Shaping a nanobody against a DUF6984 protein

A tryptophan lies on a strand of our target, a DUF6984 domain-containing protein from Mesorhizobium, with a tyrosine and a phenylalanine in the adjoining loop. Our binder is a 124-residue nanobody. All structures and binding changes here are computed predictions, not measurements.

The target sequence: MAIVLPLETEVLNELRLELLKFLSDHSGLSVPAAVSFTKMDDGDMGSFEAVAVGHSLTTKARLISDFAYTDVDGMGVLVSAFSDGHVISAVDFWRYDFGPILSFPEAKDLEAR

The starting nanobody: QVQLQESGGGLVQPGGSLRLSCAASGFTLSRTHVSWVRQAPGEGREWVSGISPGSGITDYADSVKGRFTIARDNVKNTLYLLMDSLKSDDTAVYYCAKKGSRFLVDDDGRGLSWGQGTQVTVSS

This is the structural model for those sequences.
């Protein structure tokens, strides 16, 4: 199912890119040719910012989609895409018990909510 | 100052019903991730139910699905847990907990906060 953590940053960023592509495709949005990922300070729940190289993050992003997956210990995790109107600029993870995620989802693990 | 105050617990017979309340102050409940979590004597904390900010997507632990309902009253800034068909295994202290979302329009509080809890005892 989902890919067990921890992972090297390079591998995690590859998974973040694949997730970004999936979420963007679902919403009819394109993915910038070059994207930088920044981990959010959320207690290791997995949230990240996605910023096109050479650009700055905007704080005006709005929620555009919600997906859920089940972590390896059975806890639900909500994965939410936020867009500035052009691209997805952030992906929010909420593990329902507020603990760190134990696995990172691939597209096949996600169910639209 | 962020505060969460649970109430509505008590002693109830099996098959009975209770409504728990969590009055929130110092932040906007509808803009935060909110869960009910319970702890039985001698046990670790067990997640019960949660509701997402904004869209209000709800989810439940398998042990309570079909019996418990989470609800949010944005006017009163209060979270509820409606508990039906109570069983002895539901005996626990029930807590509400929240953590803010960084990407909703206004984030009134980002830290993890817990209430003091309310005791639910299901006994014949």
């Amino acid at each position: 199912m989902a890919i067990v953590l921890p992972l090297e940053t390079e591998v995690l960023n590859e998974l973040r890119l694949e997730l970004l592509k999936f979420l963007s495709d679902h919403s009819g949005l394109s993915v910038p040719a070059a994207v930088s990922f920044t981990k959010m300070d959320d207690g290791d729940m997995g949230s990240f910012e996605a910023v096109a190289v050479g650009h700055s993050l905007t704080t005006k992003a709005r929620l555009i989609s919600d997906f859920a997956y089940t972590d390896v210990d059975g806890m639900g995790v909500l994965v939410s895409a936020f867009s500035d109107g052009h691209v997805i600029s952030a992906v929010d993870f909420w593990r329902y018990d507020f603990g760190p995620i134990l696995s990172f989802p691939e597209a096949k693990d996600l169910e639209a909510r | 100052q962020v505060q969460l105050q649970e109430s509505g617990g008590g002693l109830v017979q099996p098959g009975g019903s209770l409504r728990l309340s969590c009055a929130a102050s110092g932040f906007t409940l509808s803009r935060t991730h909110v869960s009910w979590v319970r702890q039985a004597p001698g046990e670790g904390r067990e997640w019960v139910s949660g509701i997402s900010p904004g869209s209000g997507i709800t989810d439940y632990a398998d042990s309570v699905k079909g019996r418990f309902t989470i609800a949010r009253d944005n006017v009163k800034n209060t979270l509820y847990l409606l508990m039906d068909s109570l069983k002895s295994d539901d005996t626990a202290v029930y807590y509400c907990a929240k953590k803010g979302s960084r990407f909703l329009v206004d984030d009134d509080g980002r830290g993890l906060s817990w209430g003091q809890g309310t005791q639910v005892t299901v006994s014949s």

Numbering runs sequentially along each chain, without an antibody scheme. Each variant mutates the best design so far and is compared with it.

Would you rate glycine 50 to isoleucine, in CDR2, as positive, negative or null for affinity? Negative, the model predicts. Glycine only grazes target Trp94, while isoleucine presses against it. The pose shifts, and binder His33 and Ser35 lose their hydrogen bonds to target Asp92 and Tyr96. Despite new contacts elsewhere, the bulk seems hard to accommodate.

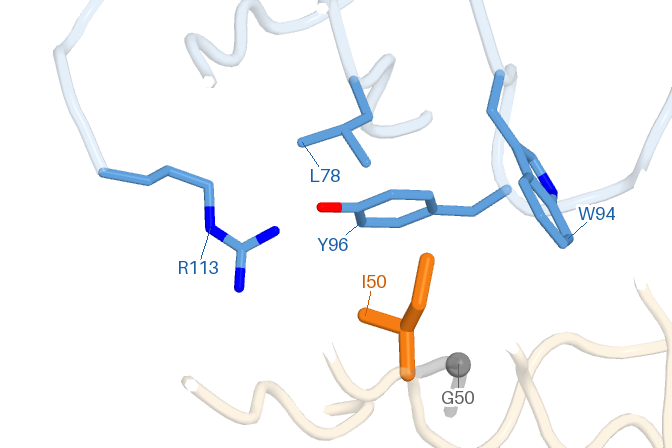
Glycine 50 to isoleucine, with the old residue gray, the new orange, and target Leu78, Trp94, Tyr96 and Arg113 blue. Dashes in these pictures mark polar contacts in a single prediction; the text counts only contacts that most of the models share.

How does binding respond to isoleucine 51 to alanine together with serine 55 to arginine, both in CDR2? Its predicted favourability rises sharply, and we keep both. Position 51 brushes target Trp94 either way. Ser55 hydrogen-bonds to target Asp66, whereas arginine forms a salt bridge with it and reaches target Leu63 and the Arg113 backbone. That charge pairing plausibly helps, though this variant cannot separate the mutations.

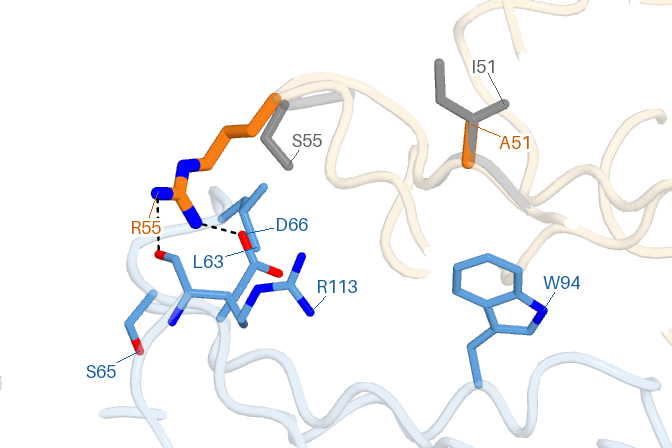
Isoleucine 51 to alanine and serine 55 to arginine, with target Leu63, Asp66, Trp94 and Arg113.

Is glycine 50 to valine, with isoleucine 57 to leucine, bad news for binding? Yes, very bad, by prediction. Val50 leans on target Trp94 and Tyr96, Leu57 gives up isoleucine's contact with target Asp66, and binder His33 again loses its bond to target Asp92. Crowding at position 50 would fit, but either mutation could be responsible.

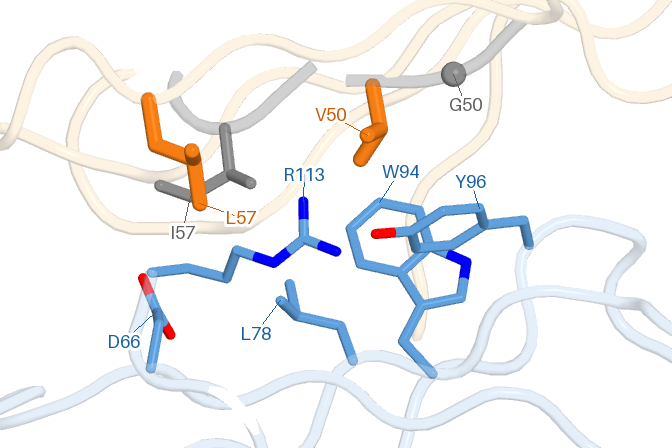
Glycine 50 to valine and isoleucine 57 to leucine, with target Asp66, Leu78, Trp94 and Tyr96.

How would you rate aspartate 59 to glutamate, also in CDR2? Negative for predicted affinity. Both acids hydrogen-bond to target Tyr96 and pair with target Arg113. Binder Thr58 loses its backbone bond to that arginine, but the contacts offer no firm explanation.

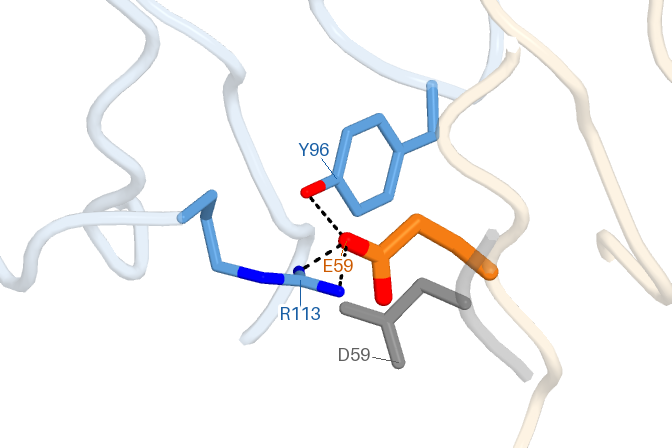
Aspartate 59 to glutamate, with target Tyr96 and Arg113.

What does arginine 55 to aspartate do to binding? Its computed favourability falls steeply. Arginine's contacts with target Leu63, Asp66 and Arg113 vanish, and binder Thr58 and Asp59 lose polar links too. A short acid is presumably a poor partner for the negative Asp66.

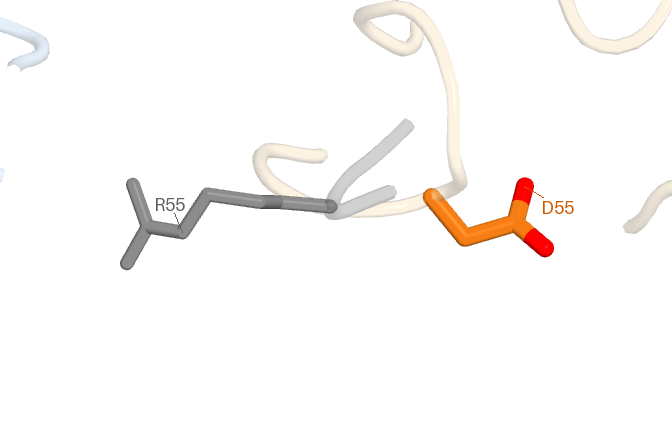
Arginine 55 to aspartate, the old binder overlaid on the new pose, with no target residue close enough to draw.

May I ask whether threonine 58 to asparagine, in CDR2, is bad news? Yes, predicted binding is far worse. Threonine's backbone hydrogen-bonds to target Arg113, while asparagine makes no lasting contact. Perhaps the branched threonine steadies the local backbone, but the contacts alone do not explain so large a loss.

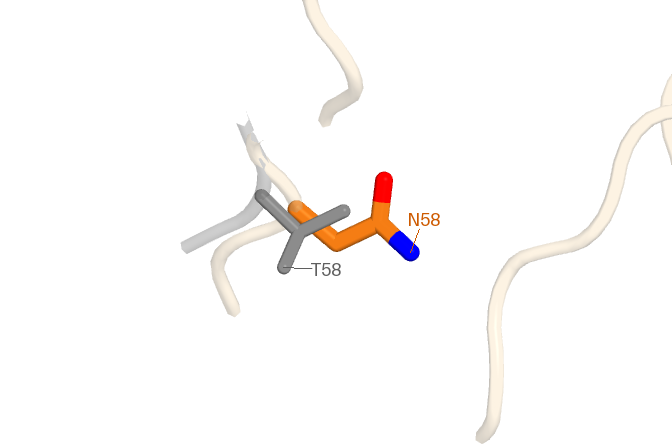
Threonine 58 to asparagine, with no target residue close enough to draw.

Is arginine 55 to glutamine positive, negative or null? Strongly negative for modelled affinity. Glutamine holds none of arginine's contacts, and binder Thr58 lets go of target Arg113. Since a neutral replacement also suffers, we can infer that arginine's reach and positive charge matter.

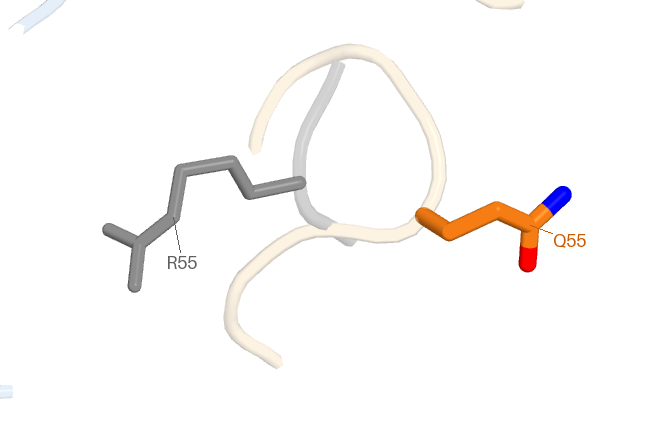
Arginine 55 to glutamine, the old binder overlaid on the new pose, with no target residue close enough to draw.

How is binding affected by serine 101 to alanine, in CDR3? It is essentially unchanged in the model, so serine stays. Serine only skims target Asp92 and alanine finds no stable partner, so there is apparently little to lose.

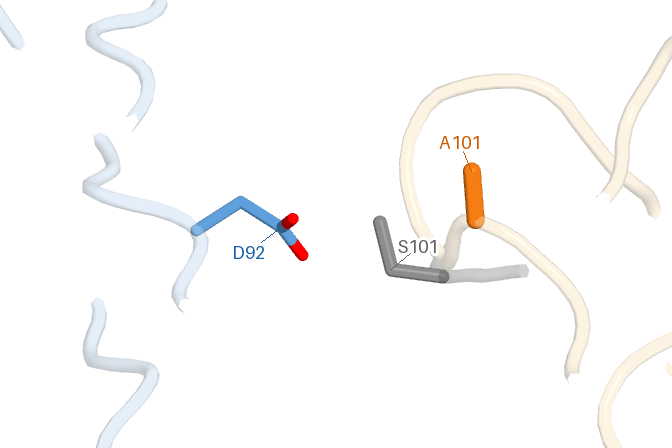
Serine 101 to alanine, with target Asp92.

Does isoleucine 57 to phenylalanine spell trouble? Yes, much weaker binding is predicted. The ring keeps target Leu78 and Arg113 but trades Asp66 for Trp94 and Tyr96, while binder Thr58 and Asp59 lose polar contacts. A large aromatic group seems to disturb the fit of CDR2.

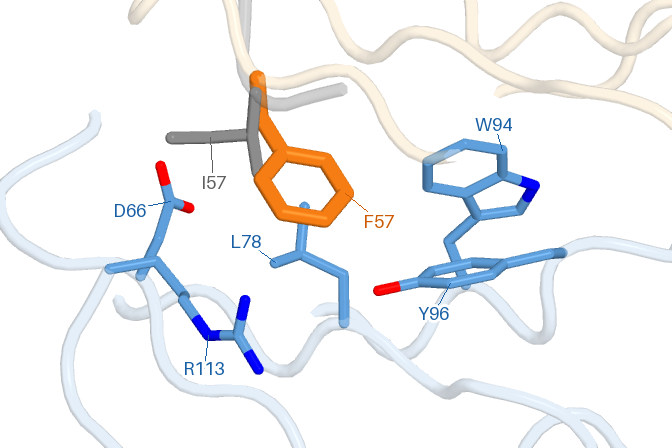
Isoleucine 57 to phenylalanine, with target Asp66, Leu78, Trp94, Tyr96 and Arg113.

What is your verdict on serine 35 to aspartate, in CDR1? Strongly negative for predicted affinity. Both touch target Phe98, but serine's hydrogen bond to the target Tyr96 backbone is lost, and polar contacts rearrange elsewhere. A charged carboxylate cannot donate that bond and is probably costly to bury beside a ring.

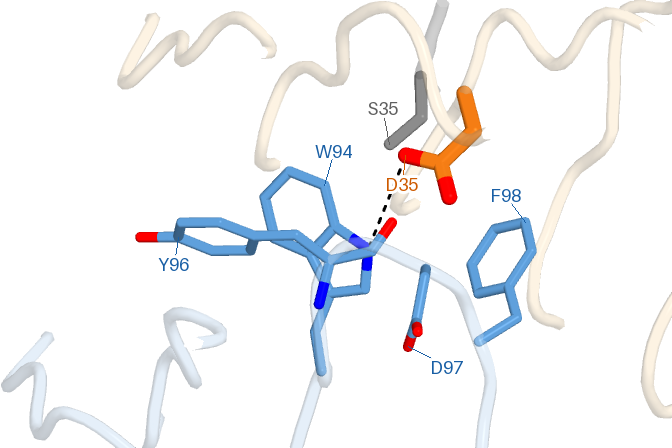
Serine 35 to aspartate, with target Trp94, Tyr96, Asp97 and Phe98.

Which way does binding move with isoleucine 57 to valine? Down, in the model. The smaller residue still meets target Asp66, Leu78 and Arg113, but binder Arg55 loses its packing and salt bridge. Isoleucine's particular size and shape may support its neighbours.

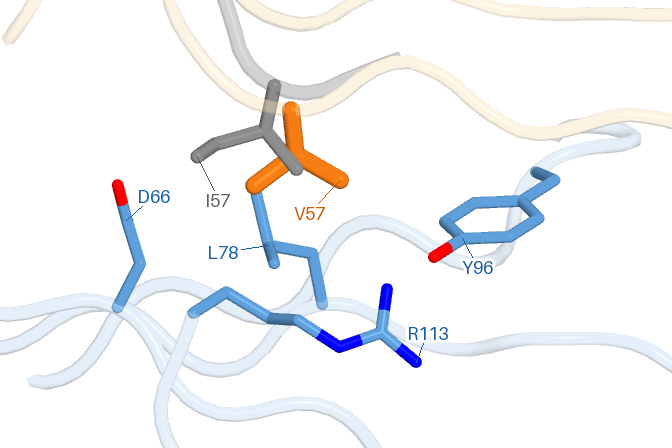
Isoleucine 57 to valine, with target Asp66, Leu78, Tyr96 and Arg113.

Would histidine 33 to isoleucine, in CDR1, be bad news? Yes, the predicted loss is large. Isoleucine preserves contact with target Trp94 and Phe98 but cannot hydrogen-bond to target Asp92. Contacts appear elsewhere while CDR2 loses hydrogen bonds, suggesting that histidine's flat, polar ring helps seat the binder.

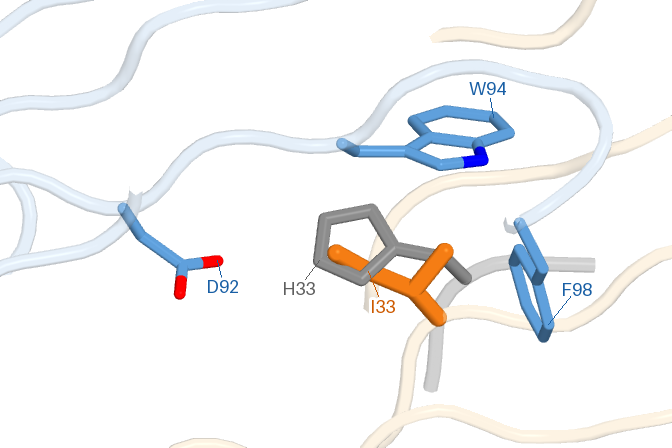
Histidine 33 to isoleucine, with target Asp92, Trp94 and Phe98.

Positive, negative or null for valine 105 to glutamine, in CDR3? Null for predicted affinity, and valine stays. Neither side chain engages the target consistently, which probably explains the indifference.

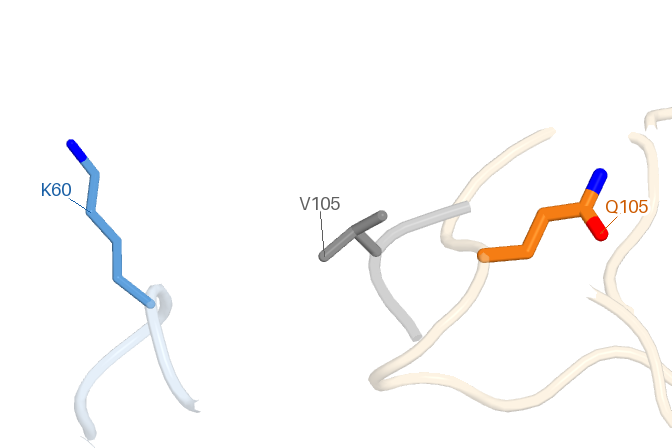
Valine 105 to glutamine, with target Lys60.

What happens to binding with leucine 104 to phenylalanine, also in CDR3? Its computed favourability goes up, and we carry the mutation forward. Both residues rest against target Phe82, but ring against ring may fit better. The gain comes even though binder His33, Lys99 and Phe103 lose contacts with target Asp92, Asp42 and Glu49, respectively.

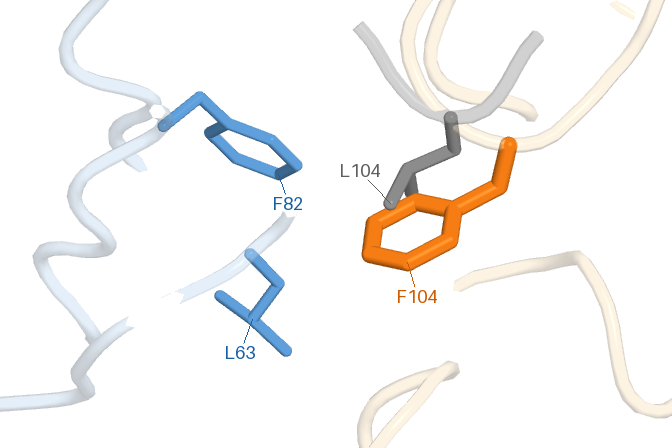
Leucine 104 to phenylalanine, with target Leu63 and Phe82.

Is lysine 99 to phenylalanine, in CDR3, bad news? No, it is good news for predicted binding, and this becomes the best design so far. Lysine lies against target Met45 and Phe98, greasy partners that plausibly prefer an uncharged ring. Phenylalanine keeps both and adds target Asp42. Binder His33 and Phe103 recover their lost contacts, though His33 leaves target Phe98, and binder Asp106 gains a salt bridge with target Lys60.

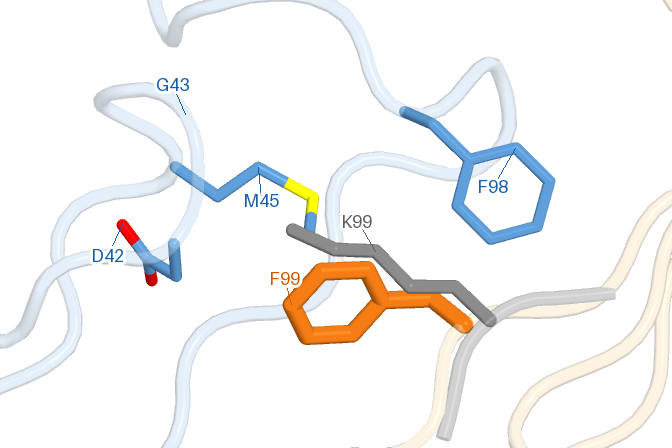
Lysine 99 to phenylalanine, with target Asp42, Gly43, Met45 and Phe98.

How does aspartate 59 to isoleucine affect binding? The prediction hardly moves, so aspartate stays. Isoleucine still touches target Tyr96 and adds Trp94, but gives up the hydrogen bond and salt bridge, and binder Thr58 loses its bond to target Arg113. Hydrophobic contact may compensate for those polar links.

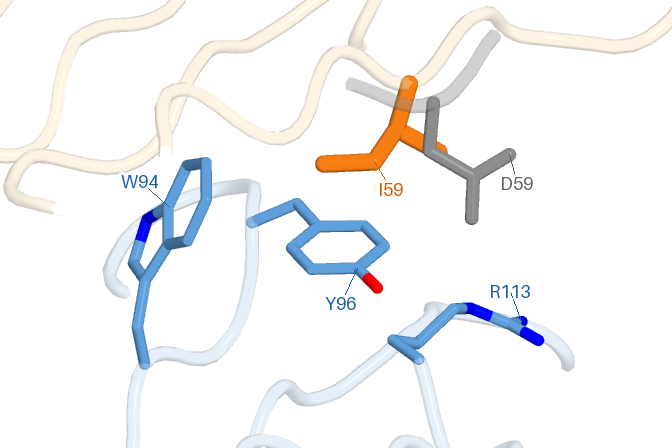
Aspartate 59 to isoleucine, with target Trp94, Tyr96 and Arg113.

The overall best design carries Ala51, Arg55, Phe99 and Phe104, and is predicted to bind far better than the start, with a confidently modelled interface.

Its sequence: QVQLQESGGGLVQPGGSLRLSCAASGFTLSRTHVSWVRQAPGEGREWVSGASPGRGITDYADSVKGRFTIARDNVKNTLYLLMDSLKSDDTAVYYCAKFGSRFFVDDDGRGLSWGQGTQVTVSS

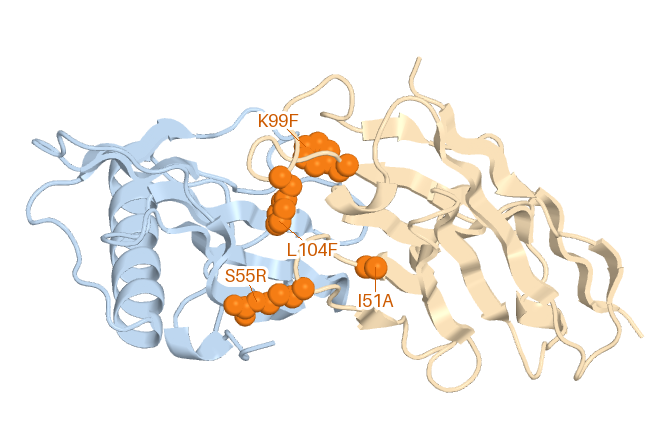
The whole final complex, target pale blue and binder pale orange, with side chains that differ from the start as orange spheres.

So what does this target want? In CDR2, the predictions favour a long, positive side chain at binder position 55, facing target Asp66, with isoleucine at 57 and threonine at 58. In CDR3 they favour aromatic rings at 99, against target Met45 and Phe98, and at 104, against target Phe82. In CDR1 they favour keeping His33 and Ser35, which hydrogen-bond to target Asp92 and the Tyr96 backbone. Binder Trp47 and Phe103 also make broad contacts, though no variant tests them.

And what should we avoid? The predictions argue against bulk at binder position 50, aspartate or glutamine at 55, a smaller or aromatic residue at 57, and an acid at 35. Position 59 accepts aspartate or isoleucine but fares worse with glutamate, while 101 and 105 tolerate the mutations tried.